The binder covers an exposed strand of a Staphylococcus DUF1002 domain-containing protein, together with the loops and helices beside it. Two binder strands pair with this target strand through backbone hydrogen bonds, and their side chains reach onto the helices. Every structure and binding outcome here is computed, and none is measured.

Target sequence: MNLKNPPQYTNAAISAGVQNANIKIASIDQVTGEGALSGIFKSYEKNGNALNQNDINNAQEEMNQLATISEENKNQKGYSDEVLNHAVAKMKEEIASQKQDNKNLDNQQINNIVDKELKDSGLIKVLSDKQITVINNIMINVSNSEIMNQDPKSFEKQADSLKSSIKDKAGGLVDKAKSLDTQENRNFLQKIWDFIVNFFQWIYNSVMRLINF

Starting binder, 63 residues: DGINVTVLEYDEEELLAILNDDDDDDDTKIRKLRKALGLSDDEEFVVIRFGKNDYALVYIKIV

Predicted complex (target, then binder):
Amino acid sequence: MNLKNPPQYTNAAISAGVQNANIKIASIDQVTGEGALSGIFKSYEKNGNALNQNDINNAQEEMNQLATISEENKNQKGYSDEVLNHAVAKMKEEIASQKQDNKNLDNQQINNIVDKELKDSGLIKVLSDKQITVINNIMINVSNSEIMNQDPKSFEKQADSLKSSIKDKAGGLVDKAKSLDTQENRNFLQKIWDFIVNFFQWIYNSVMRLINF
Amino acid sequence: DGINVTVLEYDEEELLAILNDDDDDDDTKIRKLRKALGLSDDEEFVVIRFGKNDYALVYIKIV
Repeated sequence: MNLKNPPQYTNAAISAGVQNANIKIASIDQVTGEGALSGIFKSYEKNGNALNQNDINNAQEEMNQLATISEENKNQKGYSDEVLNHAVAKMKEEIASQKQDNKNLDNQQINNIVDKELKDSGLIKVLSDKQITVINNIMINVSNSEIMNQDPKSFEKQADSLKSSIKDKAGGLVDKAKSLDTQENRNFLQKIWDFIVNFFQWIYNSVMRLINF
Repeated sequence: DGINVTVLEYDEEELLAILNDDDDDDDTKIRKLRKALGLSDDEEFVVIRFGKNDYALVYIKIV
């Protein structure tokens, strides 16, 4: 079973309406991402916090669909889970921001937000049309969720916090790469991608530093 | 503010031995699991079983 990284769980928890929580997870043997996420929701509710069942169901579907996209692209040049999770958090933040001004965002407006963030992240060149459609549908469900309608400002804060935490890790690697001269940067995206993959494998085998934020 | 997720380090054989000990009641199992995971006495967690040896253990603290 592949090890799940914390931003993936955090993205789904935000969609379900989890707010302001420190979460510690241990999973044994073949626990799926859906299984671990179910544990998060049950623990949150045990602490006296109600979640909307439709939001829970949508968050579990989101987790499964993003995990599928991750698996389908795990060997694709230009893809990383950090980039995907950062883009998704930014989409959620932007939807929540716009919902504060206009509760009736239509599907075209949601698709435009998704398209912009996929372009800004470079994922538009990596993901298939089918995968982009899946992401569009995830964000339409997020936009229509009970938590988004009840408290888009708080939702925005959770999404912004996740976005910022991922950006700091990814930004450091990109900024270091940009300090090299322009001629050496022609293959640098490939070198960064190779370095990140090797670094994650080394960390996973030794210390799991990146996974523990 | 926000949501912070940590993946705990653990000895899988130790956790499974605790979970599968039919002589222990649930309260005893929880106490042993808390010790094995390095959690304090006031850190409440939930155990979810998905299959014979498939478990998730989740601690959450609202901040």

The interaction made by the I60M variant is predicted to gain strength over the starting design. In the binder's third strand, isoleucine lies against target A21, I23, S43 and Y44. Methionine keeps these neighbours and also reaches target I40, suggesting that its longer, flexible chain fills the site better. The edit is kept.

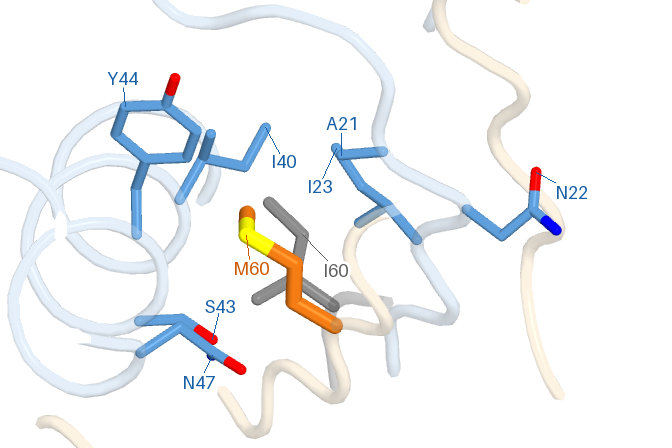
I60M, with the old side chain in gray, the new one in orange, and target residues including I23, I40 and Y44 in blue. In every panel, a dashed line is a polar contact in that particular model; the text follows the consensus of the predictions, so the two can differ.

With V7F/I48E, the best design so far is expected to be outperformed. In the first strand, valine only grazes target P6, Y9 and I25, whereas phenylalanine rests against them and target L3, K4 and N5. In the second strand, glutamate trades contact with target G39 for a salt bridge to K42. Either edit could explain the gain, and both carry forward.

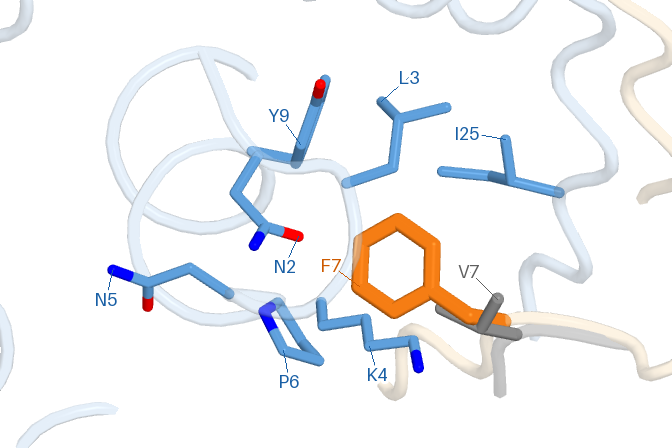
V7F beside target K4, P6, Y9 and I25.

The predicted outcome of L8I/D54N/L57K is a large loss of binding. Binder loop position 8 keeps its contacts, but N54 loses the hydrogen bond to target Q30. In the third strand, K57 gives up backbone pairing with target A26 and packing on I28. Disturbed strand pairing is a plausible cause, and the edits are dropped.

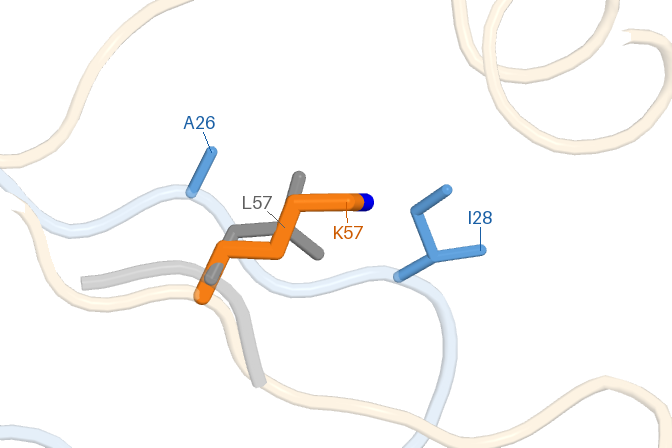
L57K beside target A26 and I28.

I3F/T6W/F7W seems, in the model, to hurt binding greatly. Binder F3 reaches target Q158 and L162, and W6 adds packing on target N22 and K24, but W7 retains only target P6 from phenylalanine's broad patch. Three enlarged side chains may be too much for the first strand, and none is kept.

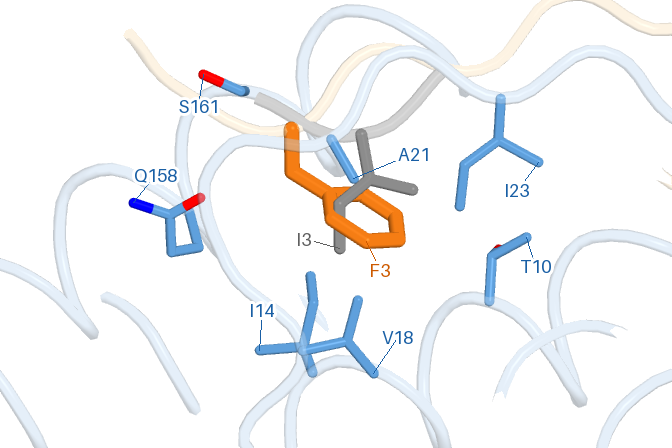
I3F among target T10, I14, V18 and Q158.

Against the target, the E48Q/F50L/Y55K form is predicted to perform far worse than the best design so far. Binder L50 still touches target V31 and G35, and K55 still pairs with target I28. Neutral Q48 loses the salt bridge to target K42, a possible cause that cannot be separated from the two lost aromatic rings. All three edits are discarded.

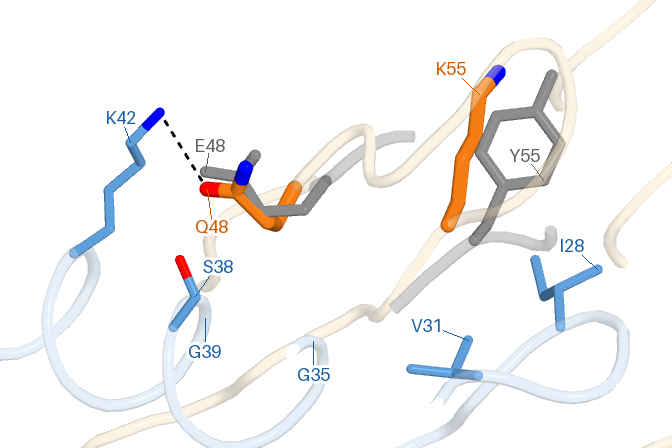
Y55K and E48Q with target I28, G39 and K42.

The L15V variant keeps the predicted strength of the best design so far. In the binder's first helix, the shorter valine lets go of target I28, while binder L37 gains contact with target A26, perhaps compensating. Leucine stays.

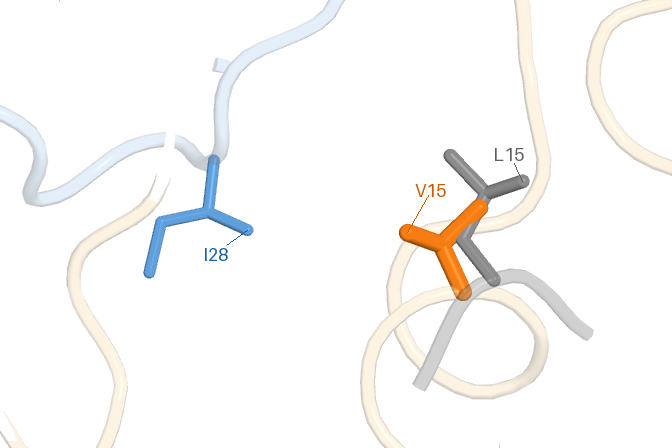
L15V near target I28.

With E12T, the best design so far is expected to be matched. Threonine in the first helix removes a negative charge near target D29 but loses most of the packing on I28. These effects may cancel or both be small, and the edit is not adopted.

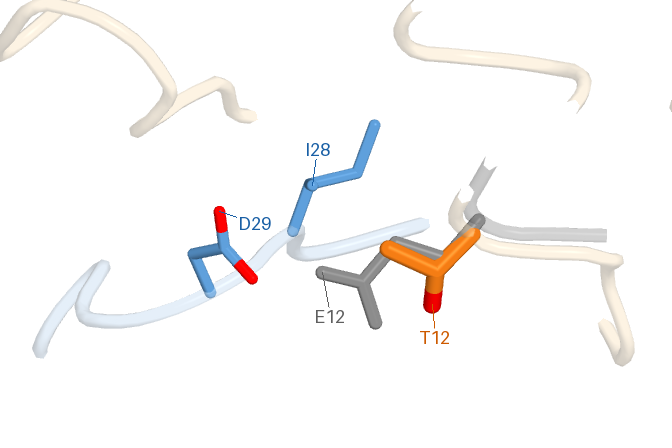
E12T near target I28 and D29.

The computed outcome of Y59F is a gain in binding. This third-strand residue pairs with the backbone of target K24 with or without its hydroxyl, so its own contacts do not explain the result. Elsewhere, binder E44 gains a salt bridge to target K46, which may contribute. The edit is kept.

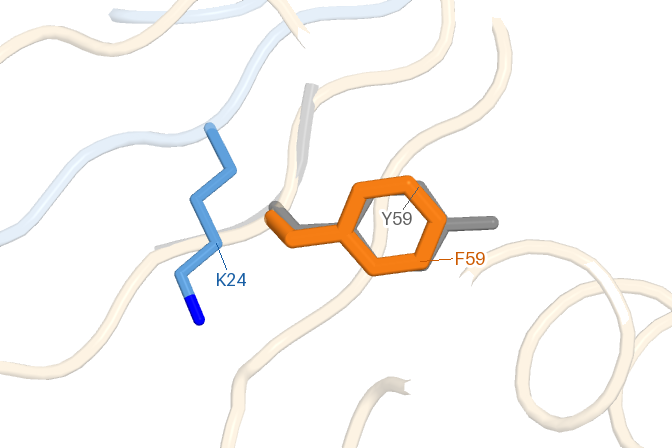
Y59F beside target K24.

D54S seems not to matter for predicted binding. At the start of the third strand, serine replaces aspartate's contacts with target Q30 by a hydrogen bond to the backbone of D29. Removing the like charge near target D29 brings no evident net benefit, and aspartate stays.

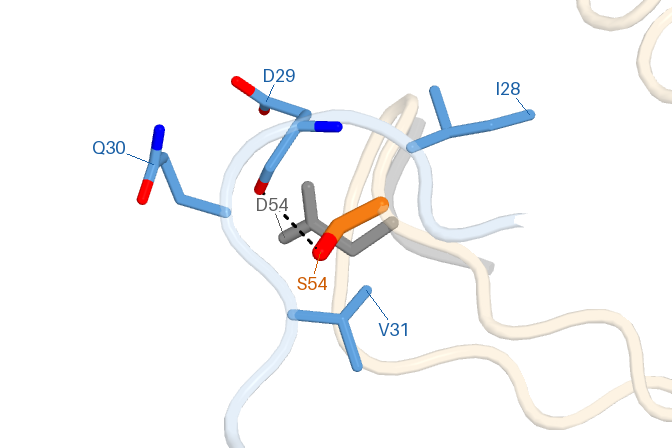
D54S beside target D29 and Q30.

The T6L/F7W/M60Y form is modelled to perform far worse than the best design so far. Binder L6 and W7 add contacts with target K24 and S27, respectively. Y60, however, loses target A21, I23 and I40 and lies toward N47, suggesting that the rigid ring cannot enter the site methionine fills. The blame may be shared, and all three are dropped.

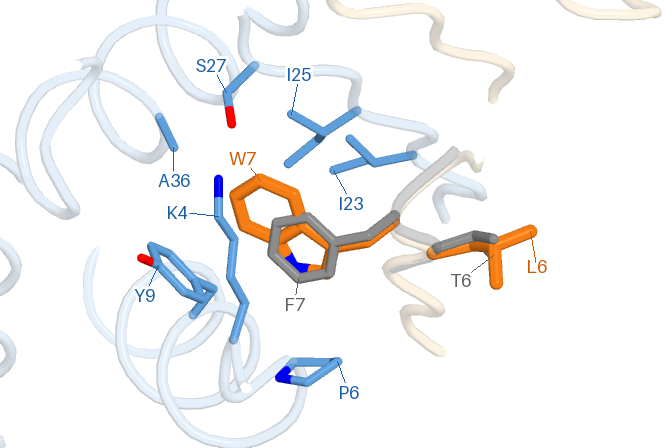
F7W and T6L with target P6, Y9, I23, I25 and S27.

The interaction made by the D54R variant holds the predicted strength of the best design so far. Arginine leans on target D29 without forming a salt bridge and gives up the hydrogen bond to Q30. Even charge reversal appears tolerated here, but it is not carried forward.

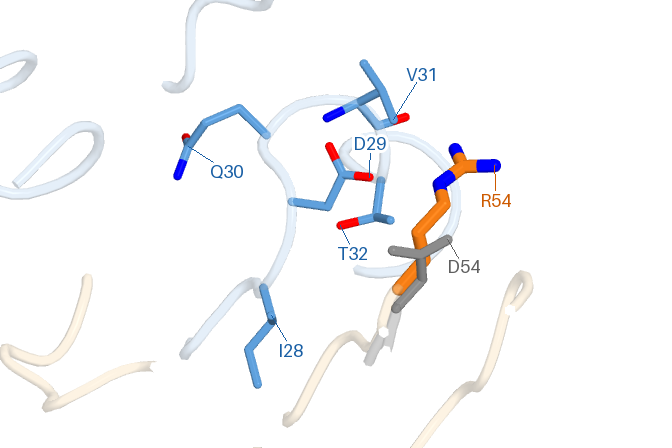
D54R beside target D29, Q30 and V31.

If L39F goes ahead, the best design so far is expected to remain the better binder. Both side chains touch target K24 from a binder loop, but with phenylalanine, binder E43 and E44 lose packing on target K24 and K46. The ring may displace its neighbours, and it is rejected.

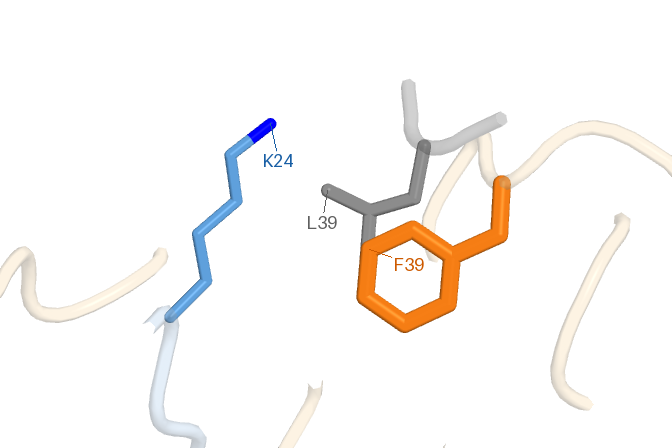
L39F beside target K24.

The predicted outcome of K61E is a loss of binding. The third-strand backbone still pairs with target N22, so the local contacts offer no explanation. Binder E43 loses packing on target K24, hinting at an indirect effect of the charge reversal. Lysine stays.

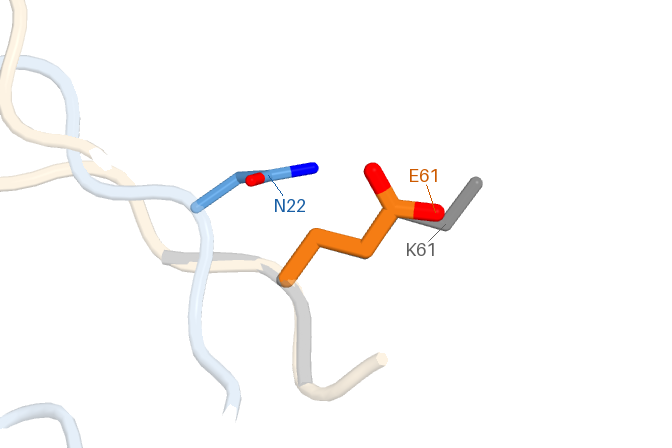
K61E beside target N22.

E43K/N53H appears to hurt modelled binding. Both edits lie in loops, and position 53 only skims target I28 and D29 in either form. K43 loses glutamate's salt bridge to target K24 and carries the same charge as that lysine, making it the likelier cause. Neither edit is kept.

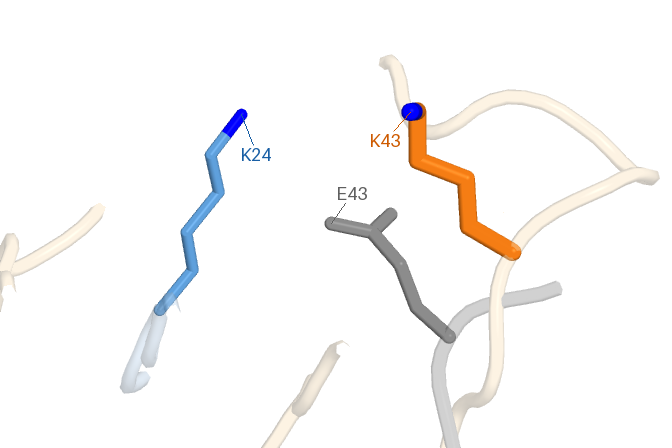
E43K near target K24.

Against the target, the I3E/F50L/K61R form is predicted to perform far worse than the best design so far. Binder positions 50 and 61 keep their contacts, but E3 leaves target T10, A13 and I14, and binder G2 loses its hydrogen bonds to target N20 and A21. A charge on this largely nonpolar patch probably loosens the start of the strand. The edits are dropped.

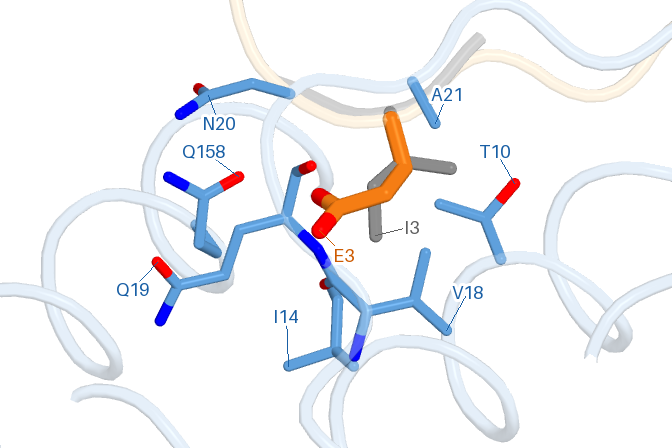
I3E with target T10, I14, V18 and Q19.

The L39V/D54S/A56D variant gains predicted strength over the best design so far. In the third strand, where alanine made only glancing contact, D56 hydrogen bonds to target S27 and fits against G35 and A36. Binder V39 withdraws from target K24, and S54 bonds to the backbone of target D29. Since D54S alone was neutral, A56D is a plausible source of the gain, though L39V may contribute. All three carry forward.

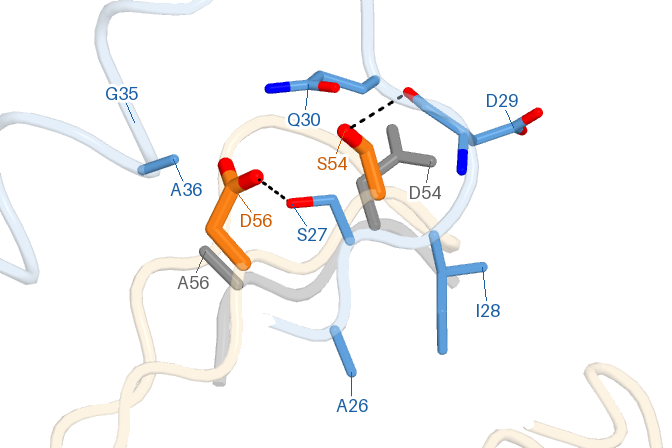
A56D and D54S with target S27, D29, G35 and A36.

If L15A is made, the best design so far is expected to stay ahead. Alanine still touches target I28, but binder Y10 loses packing on target S27, and S54 its bond to target D29. Valine was tolerated earlier without steady target contact, so this position may need bulk mainly to support the binder's own structure. Leucine is retained.

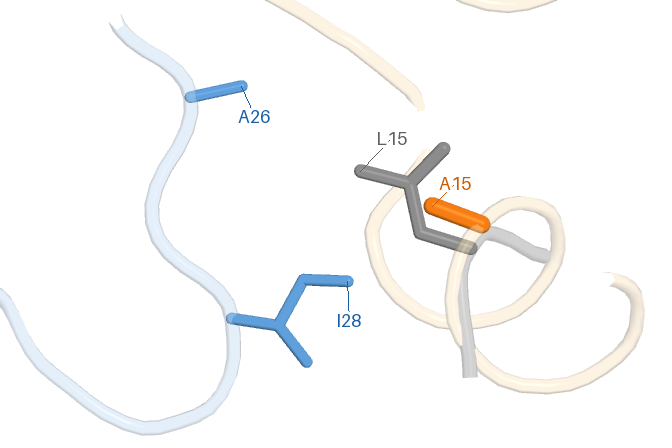
L15A near target A26 and I28.

The computed outcome of E12M is no real change in binding. Methionine rests on target I28 as glutamate does, and, together with the threonine result, this suggests a permissive position. The edit is not adopted.

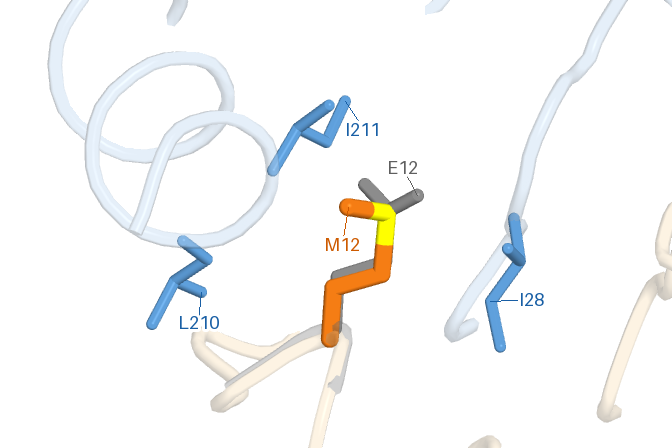
E12M with target I28, L210 and I211.

The best design overall carries V7F/L39V/I48E/D54S/A56D/Y59F/I60M. It is predicted to bind far better than the starting design, with a confidently modelled interface.

Final sequence: DGINVTFLEYDEEELLAILNDDDDDDDTKIRKLRKALGVSDDEEFVVERFGKNSYDLVFMKIV

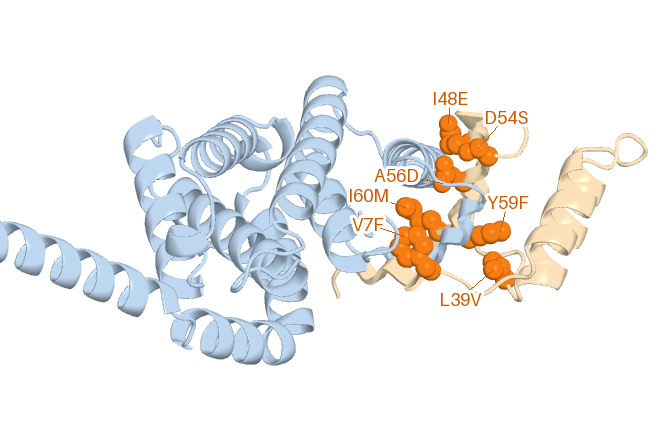
The final complex, with the target in pale blue, the binder in pale orange, and side chains that differ from the start as orange spheres.

The predictions favor a binder whose first and third strands stay paired with the target backbone from N20 to I28. On that frame they favor fitted nonpolar side chains: isoleucine at binder position 3 against target I14 and V18, phenylalanine at 7 against target P6 and Y9, leucine at 57 beside target A26, phenylalanine at 59, and methionine at 60 reaching target I40. Glutamates at binder positions 43, 44 and 48 meet target K24, K46 and K42, while aspartate at 56 bonds to target S27. Of these choices, only those at 59 and 60 are supported by single edits.

Binder positions 12 and 54 tolerate varied side chains. The predictions disfavor alanine at 15, phenylalanine at 39 and glutamate at 61. Less certainly, because the edits came in groups, they argue against charge at 3 or 57, tryptophan at 7, leucine at 50, tyrosine at 60, and removing the acids that face the target's lysines.